# Shaping a minibinder for a cyclophilin-like domain

The starting design is a 93-residue helical minibinder that rests its third and fourth helices against the strands and loops of its target, a bacterial cyclophilin-like domain-containing protein. All structures and outcomes here are computed predictions, untested by experiment.

Target sequence: MGCAPHSTEPNPAESTENIAAMPAPAPQNSREDTANQISIRAGETVFTATLADNSSAQALKDLLRAGPLTVDLHDYNNMEKVGTLGTTLPENDERITTGPGDLILYQGNSLCIYYDTNTWDFTRLGKINGVTQAELKQALGEGDISVTLELLIPQ

Starting design: MSEEEIYEGFKEIMKPLKDLPEIVREVYEEIKEAKDADEVRDVLQKYAKEVKGDKEASMAFKLVLRQLIKATGDEEKAVELAKLFFARYLEEQ

Here is the predicted structure of the unmutated complex.
């Protein structure tokens, strides 16, 4: 037979023991992702990149706190774009095999954007997010190009 | 690619080093004993740092083994060719 349910309302509002749910560190994850993100503008294309966790990348980040940084890049052997930062940053060289999107500090004073492989002692500055070699080559072109690096501010 | 075509590419990379024959000879004397690609890189790194003020020469050392690996598709073969090509390059100078 049909039941007439008693409307005994559970009080979901009073059983919200949200207090046992410690504050999530979710803002920490967002802050860390945002704090280590930069943009790289090449002509009409804008990439985002994630900075490495080292003193070299921190020094680059410190430079960018003062404003956007423009670097004049030259193509080297159809493998990378390279240009002077105009200053010397701390080095943290390791044997690295590069790939598309790798951001390298070379000899303390040069920014390299790799779009091909090379194994050498490099300092990693970061990596361009989610990029293919073809996308990089199309955006950077075959010749000289100026790129502008800037801290990526959430919102 | 034939070995001769690869050697022509090697010579092109070596152009910035044409006025540094003593350095090139020292590189050869060390890499001829190298056991693998990393040992060759260690030697090339050492000399790339030594000529650091000559950016084109330093970059040549950064590229030379990499280009041999790319041309052969095989690190072991590239190491063998590096030894042969440095020796041949010095003989032809």
């Amino acid at each position: 037979m049909g039941c007439a349910p008693h409307s005994t309302e559970p009080n979901p509002a009073e059983s919200t023991e949200n207090i046992a749910a410690m504050p999530a560190p979710a803002p920490q994850n967002s802050r860390e992702d945002t704090a280590n993100q930069i943009s790289i503008r090449a002509g009409e294309t804008v990439f985002t990149a994630t900075l490495a966790d080292n003193s070299s990348a921190q020094a680059l980040k410190d430079l960018l706190r003062a404003g956007p940084l423009t670097v004049d890049l030259h193509d080297y052997n159809n493998m990378e774009k390279v240009g002077t930062l105009g200053t010397t940053l701390p080095e943290n060289d390791e044997r690295i095999t590069t790939g598309p999107g790798d951001l390298i500090l070379y000899q303390g004073n040069s920014l390299c954007i790799y779009y091909d492989t090379n194994t050498w002692d490099f300092t990693r500055l970061g990596k361009i997010n989610g990029v293919t070699q073809a996308e990089l080559k199309q955006a950077l072109g075959e010749g000289d190009i100026s790129v502008t690096l800037e801290l990526l501010i959430p919102q | 690619m034939s070995e001769e075509e690869i050697y022509e590419g090697f010579k092109e990379i070596m152009k910035p080093l044409k006025d540094l024959p003593e350095i090139v000879r020292e590189v050869y004397e060390e890499i001829k004993e190298a056991k693998d690609a990393d040992e060759v890189r260690d030697v090339l790194q050492k000399y790339a740092k030594e000529v650091k003020g000559d950016k084109e020469a330093s970059m040549a050392f950064k590229l030379v083994l990499r280009q041999l690996i790319k041309a052969t598709g095989d690190e072991e073969k590239a190491v063998e060719l590096a030894k042969l090509f440095f020796a041949r390059y010095l003989e032809e100078q």

On binder helix 3, Asp38 and Asp42 form salt bridges with target Arg95, while Leu44 and Gln45 lie against target Trp120. On helix 4, Lys62 pairs with target Glu80, and Arg66 and Lys70 with target Asp116.

Each design mutates the best design so far, and its mutations are carried forward only if the prediction improves.

## Arg41Glu + Lys62Ser

Problem: Is Arg41Glu + Lys62Ser a downgrade from the starting design?

Solution: Yes, a large predicted downgrade. Binder Glu41 pairs with target Arg95, but the binder's Asp38 and Asp42 lose their bridges to it. Serine at binder position 62 gives up the salt bridge to target Glu80 and the packing against Tyr106 and Phe122. Either mutation could be responsible.

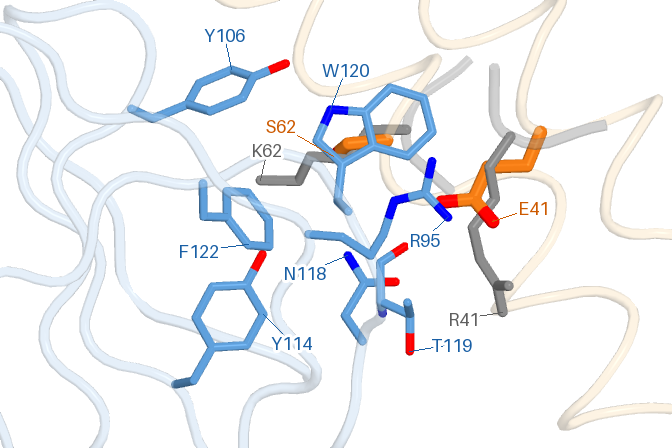
Arg41Glu + Lys62Ser near target Arg95, Tyr106 and Trp120, with old side chains gray, new ones orange and target residues blue. The close-ups each come from a single predicted structure, whose polar contacts are dashed; the text goes by what most predictions agree on, which may be fewer bonds.

## Arg41Leu

Problem: Does the Arg41Leu design bind better or worse?

Solution: Neither; predicted binding is about the same. Leucine loses arginine's hydrogen bond to the target's Thr119 backbone, but still lies against Arg95 and Thr119 and adds Trp120. Nonpolar packing seems able to substitute for that bond.

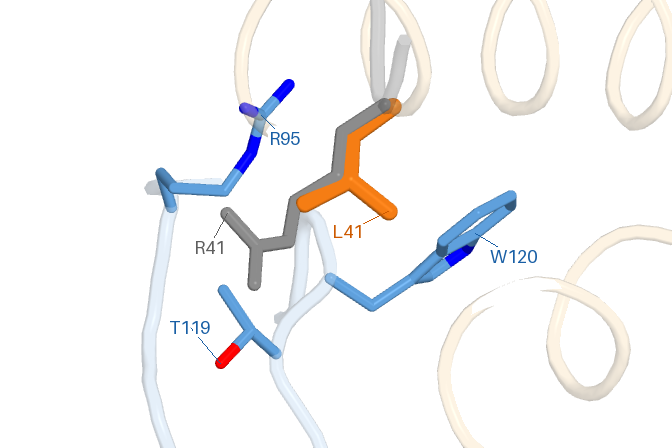
Arg41Leu beside target Arg95, Thr119 and Trp120.

## Leu44Tyr + Phe61Leu

Problem: Is Leu44Tyr + Phe61Leu bad news for binding?

Solution: No, the prediction is neutral. Before and after, binder position 44 rests on target Trp120 and position 61 only grazes it. A new hydrogen bond from binder Gln45 to the target's Asp121 backbone brings no evident gain.

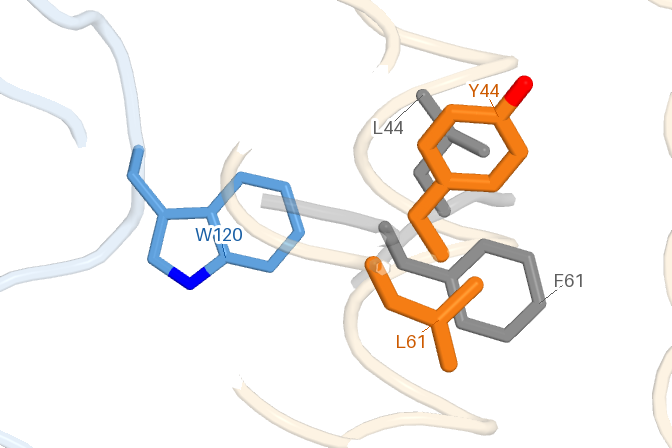
Leu44Tyr + Phe61Leu beside target Trp120.

## Gln45Glu + Lys62Arg

Problem: With Gln45Glu + Lys62Arg, would the complex be more or less stable?

Solution: Less stable, as modelled. Binder Glu45 gains a salt bridge to target Arg95, but loses the hydrogen bond to Trp120 and brings its negative charge close to Asp121. Binder Arg62 keeps lysine's partners. Charge repulsion, arginine's bulk or both may contribute.

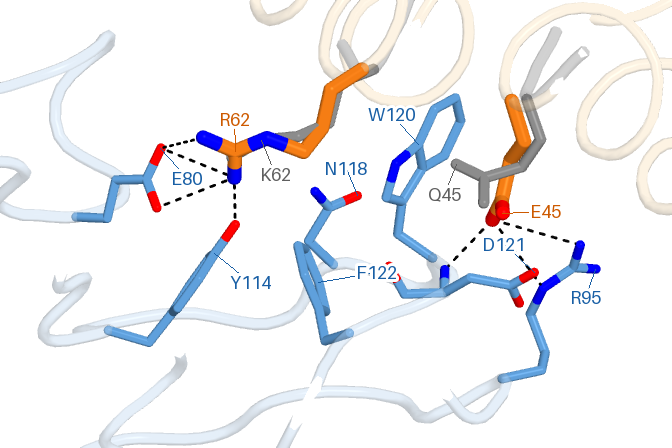
Gln45Glu + Lys62Arg among target Glu80, Arg95, Trp120 and Asp121.

## Arg41Tyr + Lys55Glu

Problem: Is Arg41Tyr + Lys55Glu a help, a hindrance or neither?

Solution: A large hindrance to predicted binding. Binder Tyr41 meets target Thr119 and Trp120 but leaves Arg95, and binder position 55 only skims the target with either charge. Helix 4 also loses a hydrogen bond to target Tyr76. The two mutations' effects cannot be separated.

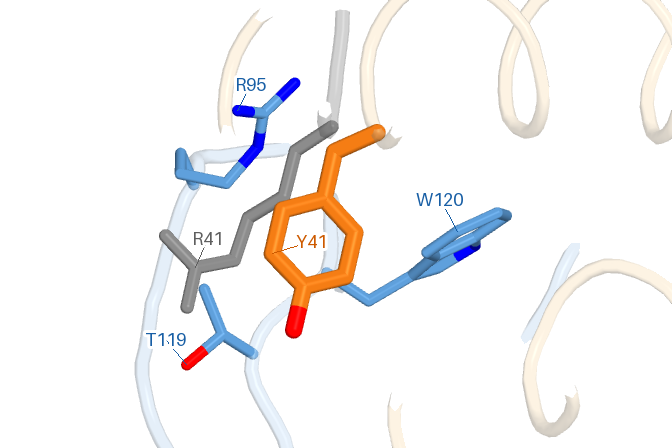
Arg41Tyr beside target Arg95, Thr119 and Trp120.

## Arg41Ala

Problem: Should Arg41Ala be considered a downgrade?

Solution: Yes, the predicted loss is large. Alanine's methyl group hardly reaches the target, so the packing against target Arg95 and Thr119 disappears along with the hydrogen bond. Since leucine manages without that bond, the packing is probably what matters.

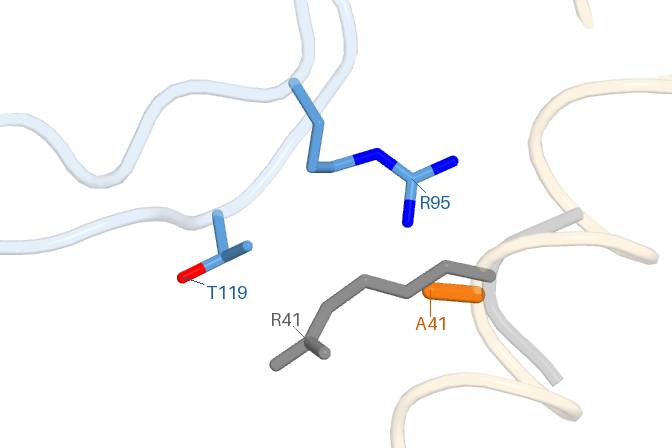
Arg41Ala beside target Arg95 and Thr119.

## Gln67Lys

Problem: Does the Gln67Lys design bind better or worse?

Solution: Better; predicted binding improves. The lysine only brushes target Asn77 and Met79, so its own contacts do not explain the gain. Elsewhere, binder Arg41 reaches target Trp120, and binder Gln45 and Glu56 gain hydrogen bonds to target Asp121 and Tyr76 respectively, while some helix 4 contacts lapse. Gln67Lys is carried forward.

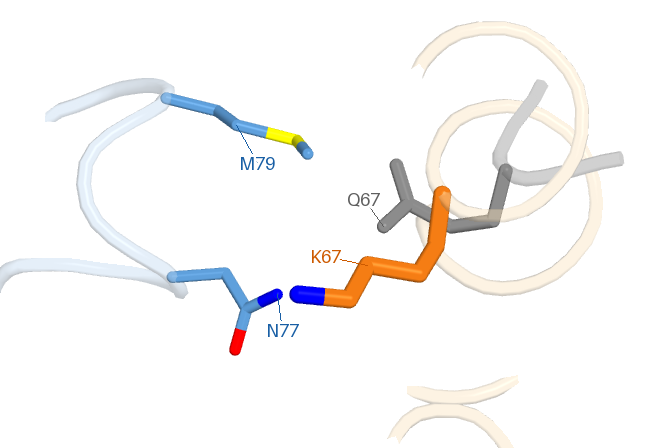
Gln67Lys near target Asn77 and Met79.

## Lys70Arg

Problem: Does Lys70Arg spell trouble for binding?

Solution: No, predicted binding holds level. Arginine keeps the salt bridge to target Asp116 and the contact with Met79. It adds a hydrogen bond to the target's Asn77 backbone but approaches the target's positive Lys137, and these effects may cancel.

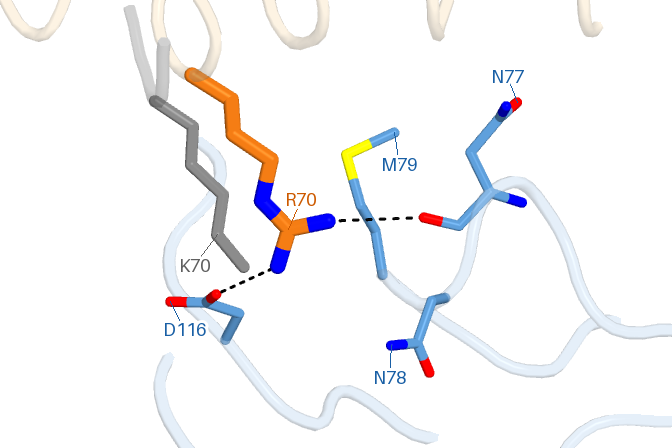
Lys70Arg near target Asn77, Met79 and Asp116.

## Ile13Thr

Problem: Would Ile13Thr make the complex more or less stable?

Solution: It is predicted to be about equally stable. The smaller threonine on binder helix 1 loses touch with target Asn77, and binder Lys67 settles against that residue instead. The isoleucine contact appears dispensable.

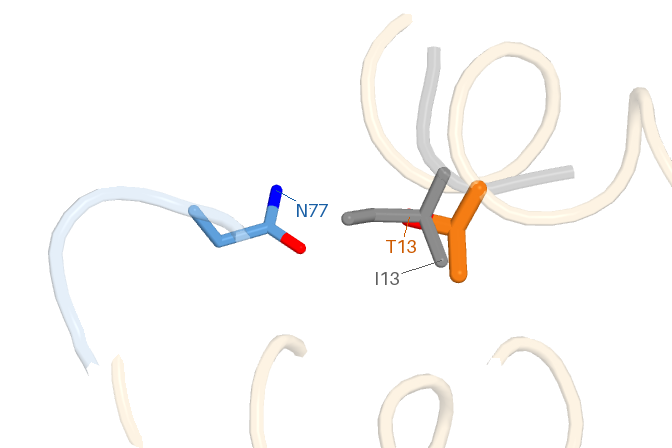
Ile13Thr near target Asn77.

## Lys18Glu + Lys67Leu

Problem: What is the verdict on Lys18Glu + Lys67Leu: help or hindrance?

Solution: Neither, according to the prediction. Neither new side chain holds a lasting target contact, and binder Leu63 replaces Lys70 against target Met79. This suggests that a positive charge at binder position 67 is not essential.

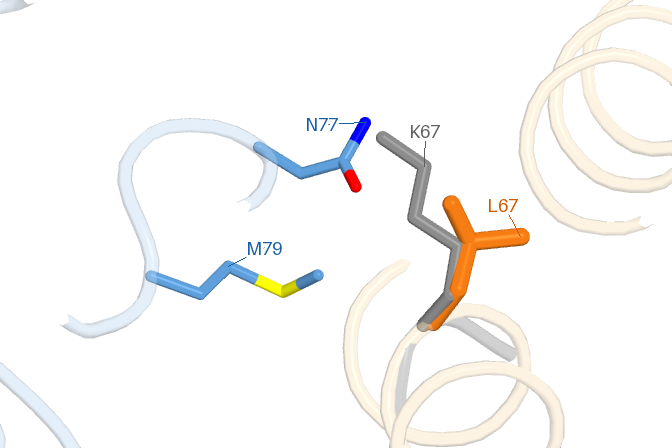
Lys67Leu near target Asn77 and Met79.

## Arg66Gln + Tyr89Trp

Problem: Is Arg66Gln + Tyr89Trp a downgrade from the best design so far?

Solution: No, a predicted upgrade. Binder Arg66 pairs with target Glu80 at this stage; glutamine trades that bridge for hydrogen bonds to the backbone and side chain of target Thr117. An amide can both donate and accept such bonds, which may suit this loop. Binder position 89 makes no lasting target contact, though an indirect contribution remains possible. Both mutations are carried forward.

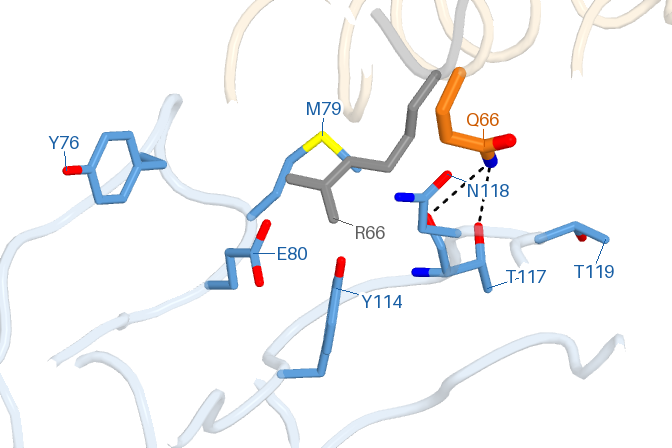
Arg66Gln among target Met79, Glu80, Thr117 and Asn118.

## Gln45Trp + Lys70Trp

Problem: Does the Gln45Trp + Lys70Trp design bind better or worse?

Solution: Far worse; predicted binding drops sharply. Both rings find surfaces to rest on, but binder position 45 loses its hydrogen bonds to target Trp120 and Asp121, and position 70 its salt bridge to target Asp116. Binder Gln66 also loses its bonds to target Thr117. New contacts apparently cannot repay these losses.

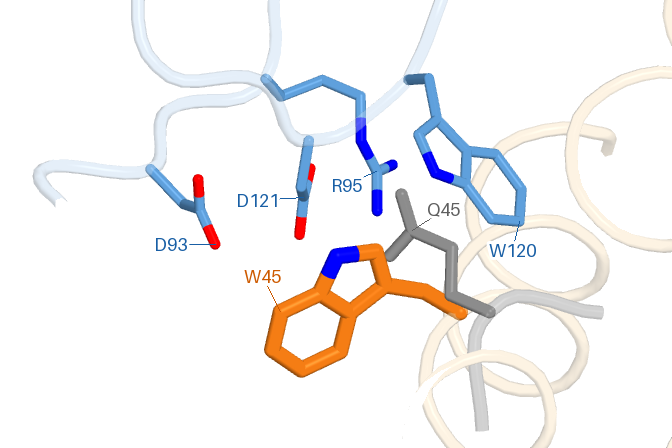
Gln45Trp near target Arg95, Trp120 and Asp121.

## Asp42Glu + Gln45Met

Problem: Is Asp42Glu + Gln45Met bad news for binding?

Solution: No, the computed result is about the same. Binder Glu42 preserves the salt bridge to target Arg95. Binder Met45 lies against target Trp120 and Asp121 without glutamine's hydrogen bonds, so those bonds seem replaceable, perhaps with help from new ones to target Tyr106 and Gln107.

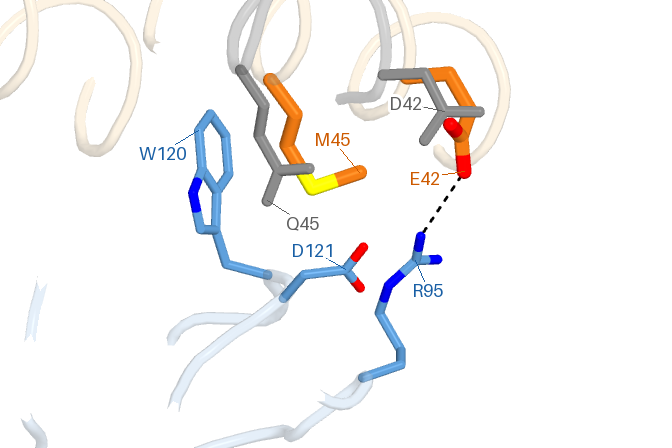
Asp42Glu + Gln45Met near target Arg95, Trp120 and Asp121.

## Lys62Arg

Problem: With Lys62Arg alone, would the complex be more or less stable?

Solution: Far less stable in the prediction. Arginine still pairs with target Glu80 amid Tyr106, Trp120 and Phe122. However, the backbone hydrogen bond to target Asn118 disappears, and binder Glu56 lets go of target Tyr76. The broad guanidinium group may fit this aromatic pocket less well than lysine's compact tip, despite having the same charge.

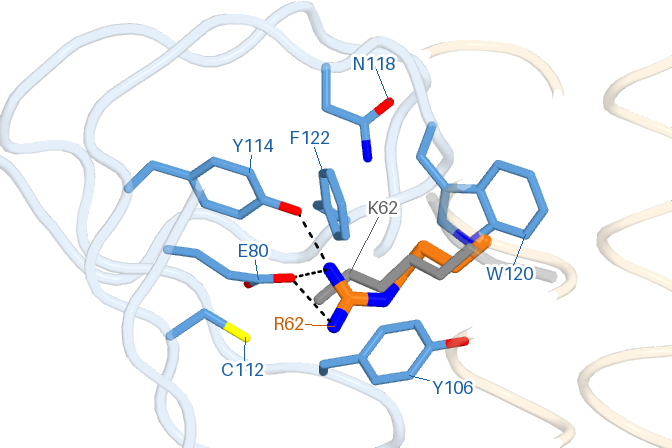
Lys62Arg among target Glu80, Tyr106, Asn118, Trp120 and Phe122.

## Lys55Leu + Leu63Gln

Problem: Does Lys55Leu + Leu63Gln help, hinder or do neither?

Solution: It helps predicted binding. Binder Leu55 exchanges a hydrogen bond to target Ser110 for packing against the Tyr106 ring. Binder Gln63 stays against target Tyr76 and Met79 while adding hydrogen bonds to Asn77, Glu80 and the Tyr76 backbone. Each plausibly matches its surroundings better, though neither is tested alone. Both are carried forward.

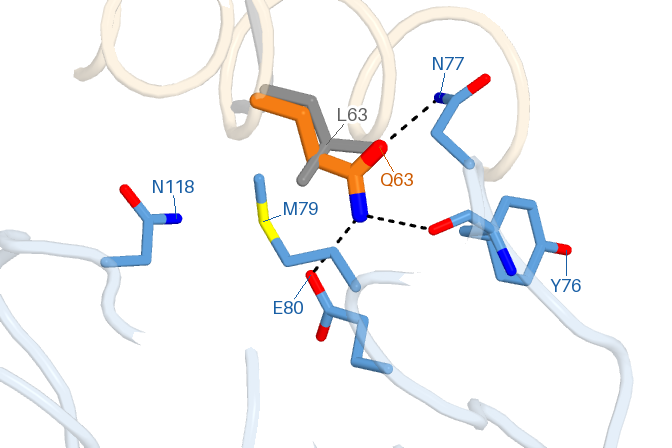
Leu63Gln among target Tyr76, Asn77, Met79 and Glu80.

## Met59Arg + Gln66Arg

Problem: Should Met59Arg + Gln66Arg count as a downgrade?

Solution: Yes, a steep predicted one. Binder Arg59 loses methionine's packing against target Glu80 and Tyr106. Binder Arg66 loses the hydrogen bonds to target Thr117 without recovering a salt bridge. Either loss could matter, and neither new charge finds an acidic partner on the target.

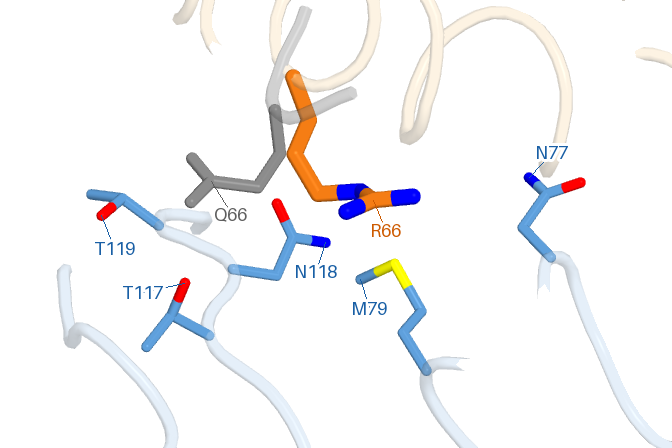
Gln66Arg near target Met79, Thr117 and Asn118.

## Lys52Met + Lys62Gly

Problem: Does the Lys52Met + Lys62Gly design bind better or worse?

Solution: Worse; predicted binding drops. Binder Met52 still touches target Gln107 but no longer bonds to its backbone. Binder Gly62 keeps only the backbone bond to target Asn118, abandoning Glu80 and the aromatic pocket. That vacancy is a likely cause, though the paired mutations leave it unproven.

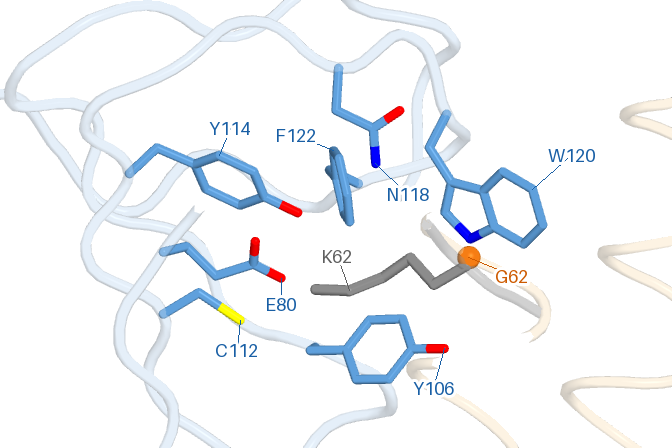
Lys62Gly among target Glu80, Tyr106, Asn118, Trp120 and Phe122.

## What this target wants from a binder

The best design overall carries Lys55Leu + Leu63Gln + Arg66Gln + Gln67Lys + Tyr89Trp. Its predicted binding is far better than the starting design's, and its interface is modelled with confidence.

Final design: MSEEEIYEGFKEIMKPLKDLPEIVREVYEEIKEAKDADEVRDVLQKYAKEVKGDLEASMAFKQVLQKLIKATGDEEKAVELAKLFFARWLEEQ

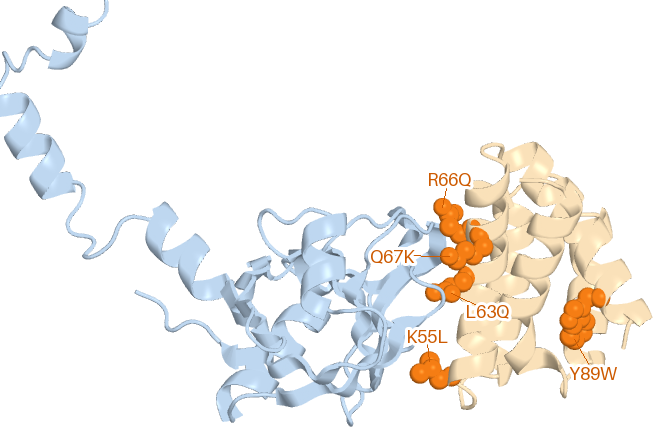
The final complex, with the target pale blue, the binder pale orange and side chains that differ from the start as orange spheres.

On binder helix 4, the predictions favor lysine at 62, reaching past target Tyr106, Trp120 and Phe122 to pair with Glu80. They favor glutamines at 63 and 66 for hydrogen bonds around target Asn77 and Thr117, nonpolar side chains at 55 and 59 against target Tyr106, and a positive residue at 70 facing target Asp116. The evidence for those surrounding positions comes mostly from paired mutations. Lysine at binder position 67 improves on glutamine, although its charge seems optional.

On helix 3, the predictions favor arginine or leucine at 41 to cover target Arg95 and Thr119. The best design keeps acidic residues at 38 and 42 beside target Arg95, and glutamine or methionine appears to serve at 45.

The predictions argue most directly against alanine at binder position 41 and arginine at 62. With less certainty, they also discourage tiny side chains at 62, glutamate or tyrosine at 41, glutamate at 45, paired tryptophans at 45 and 70, and paired arginines at 59 and 66.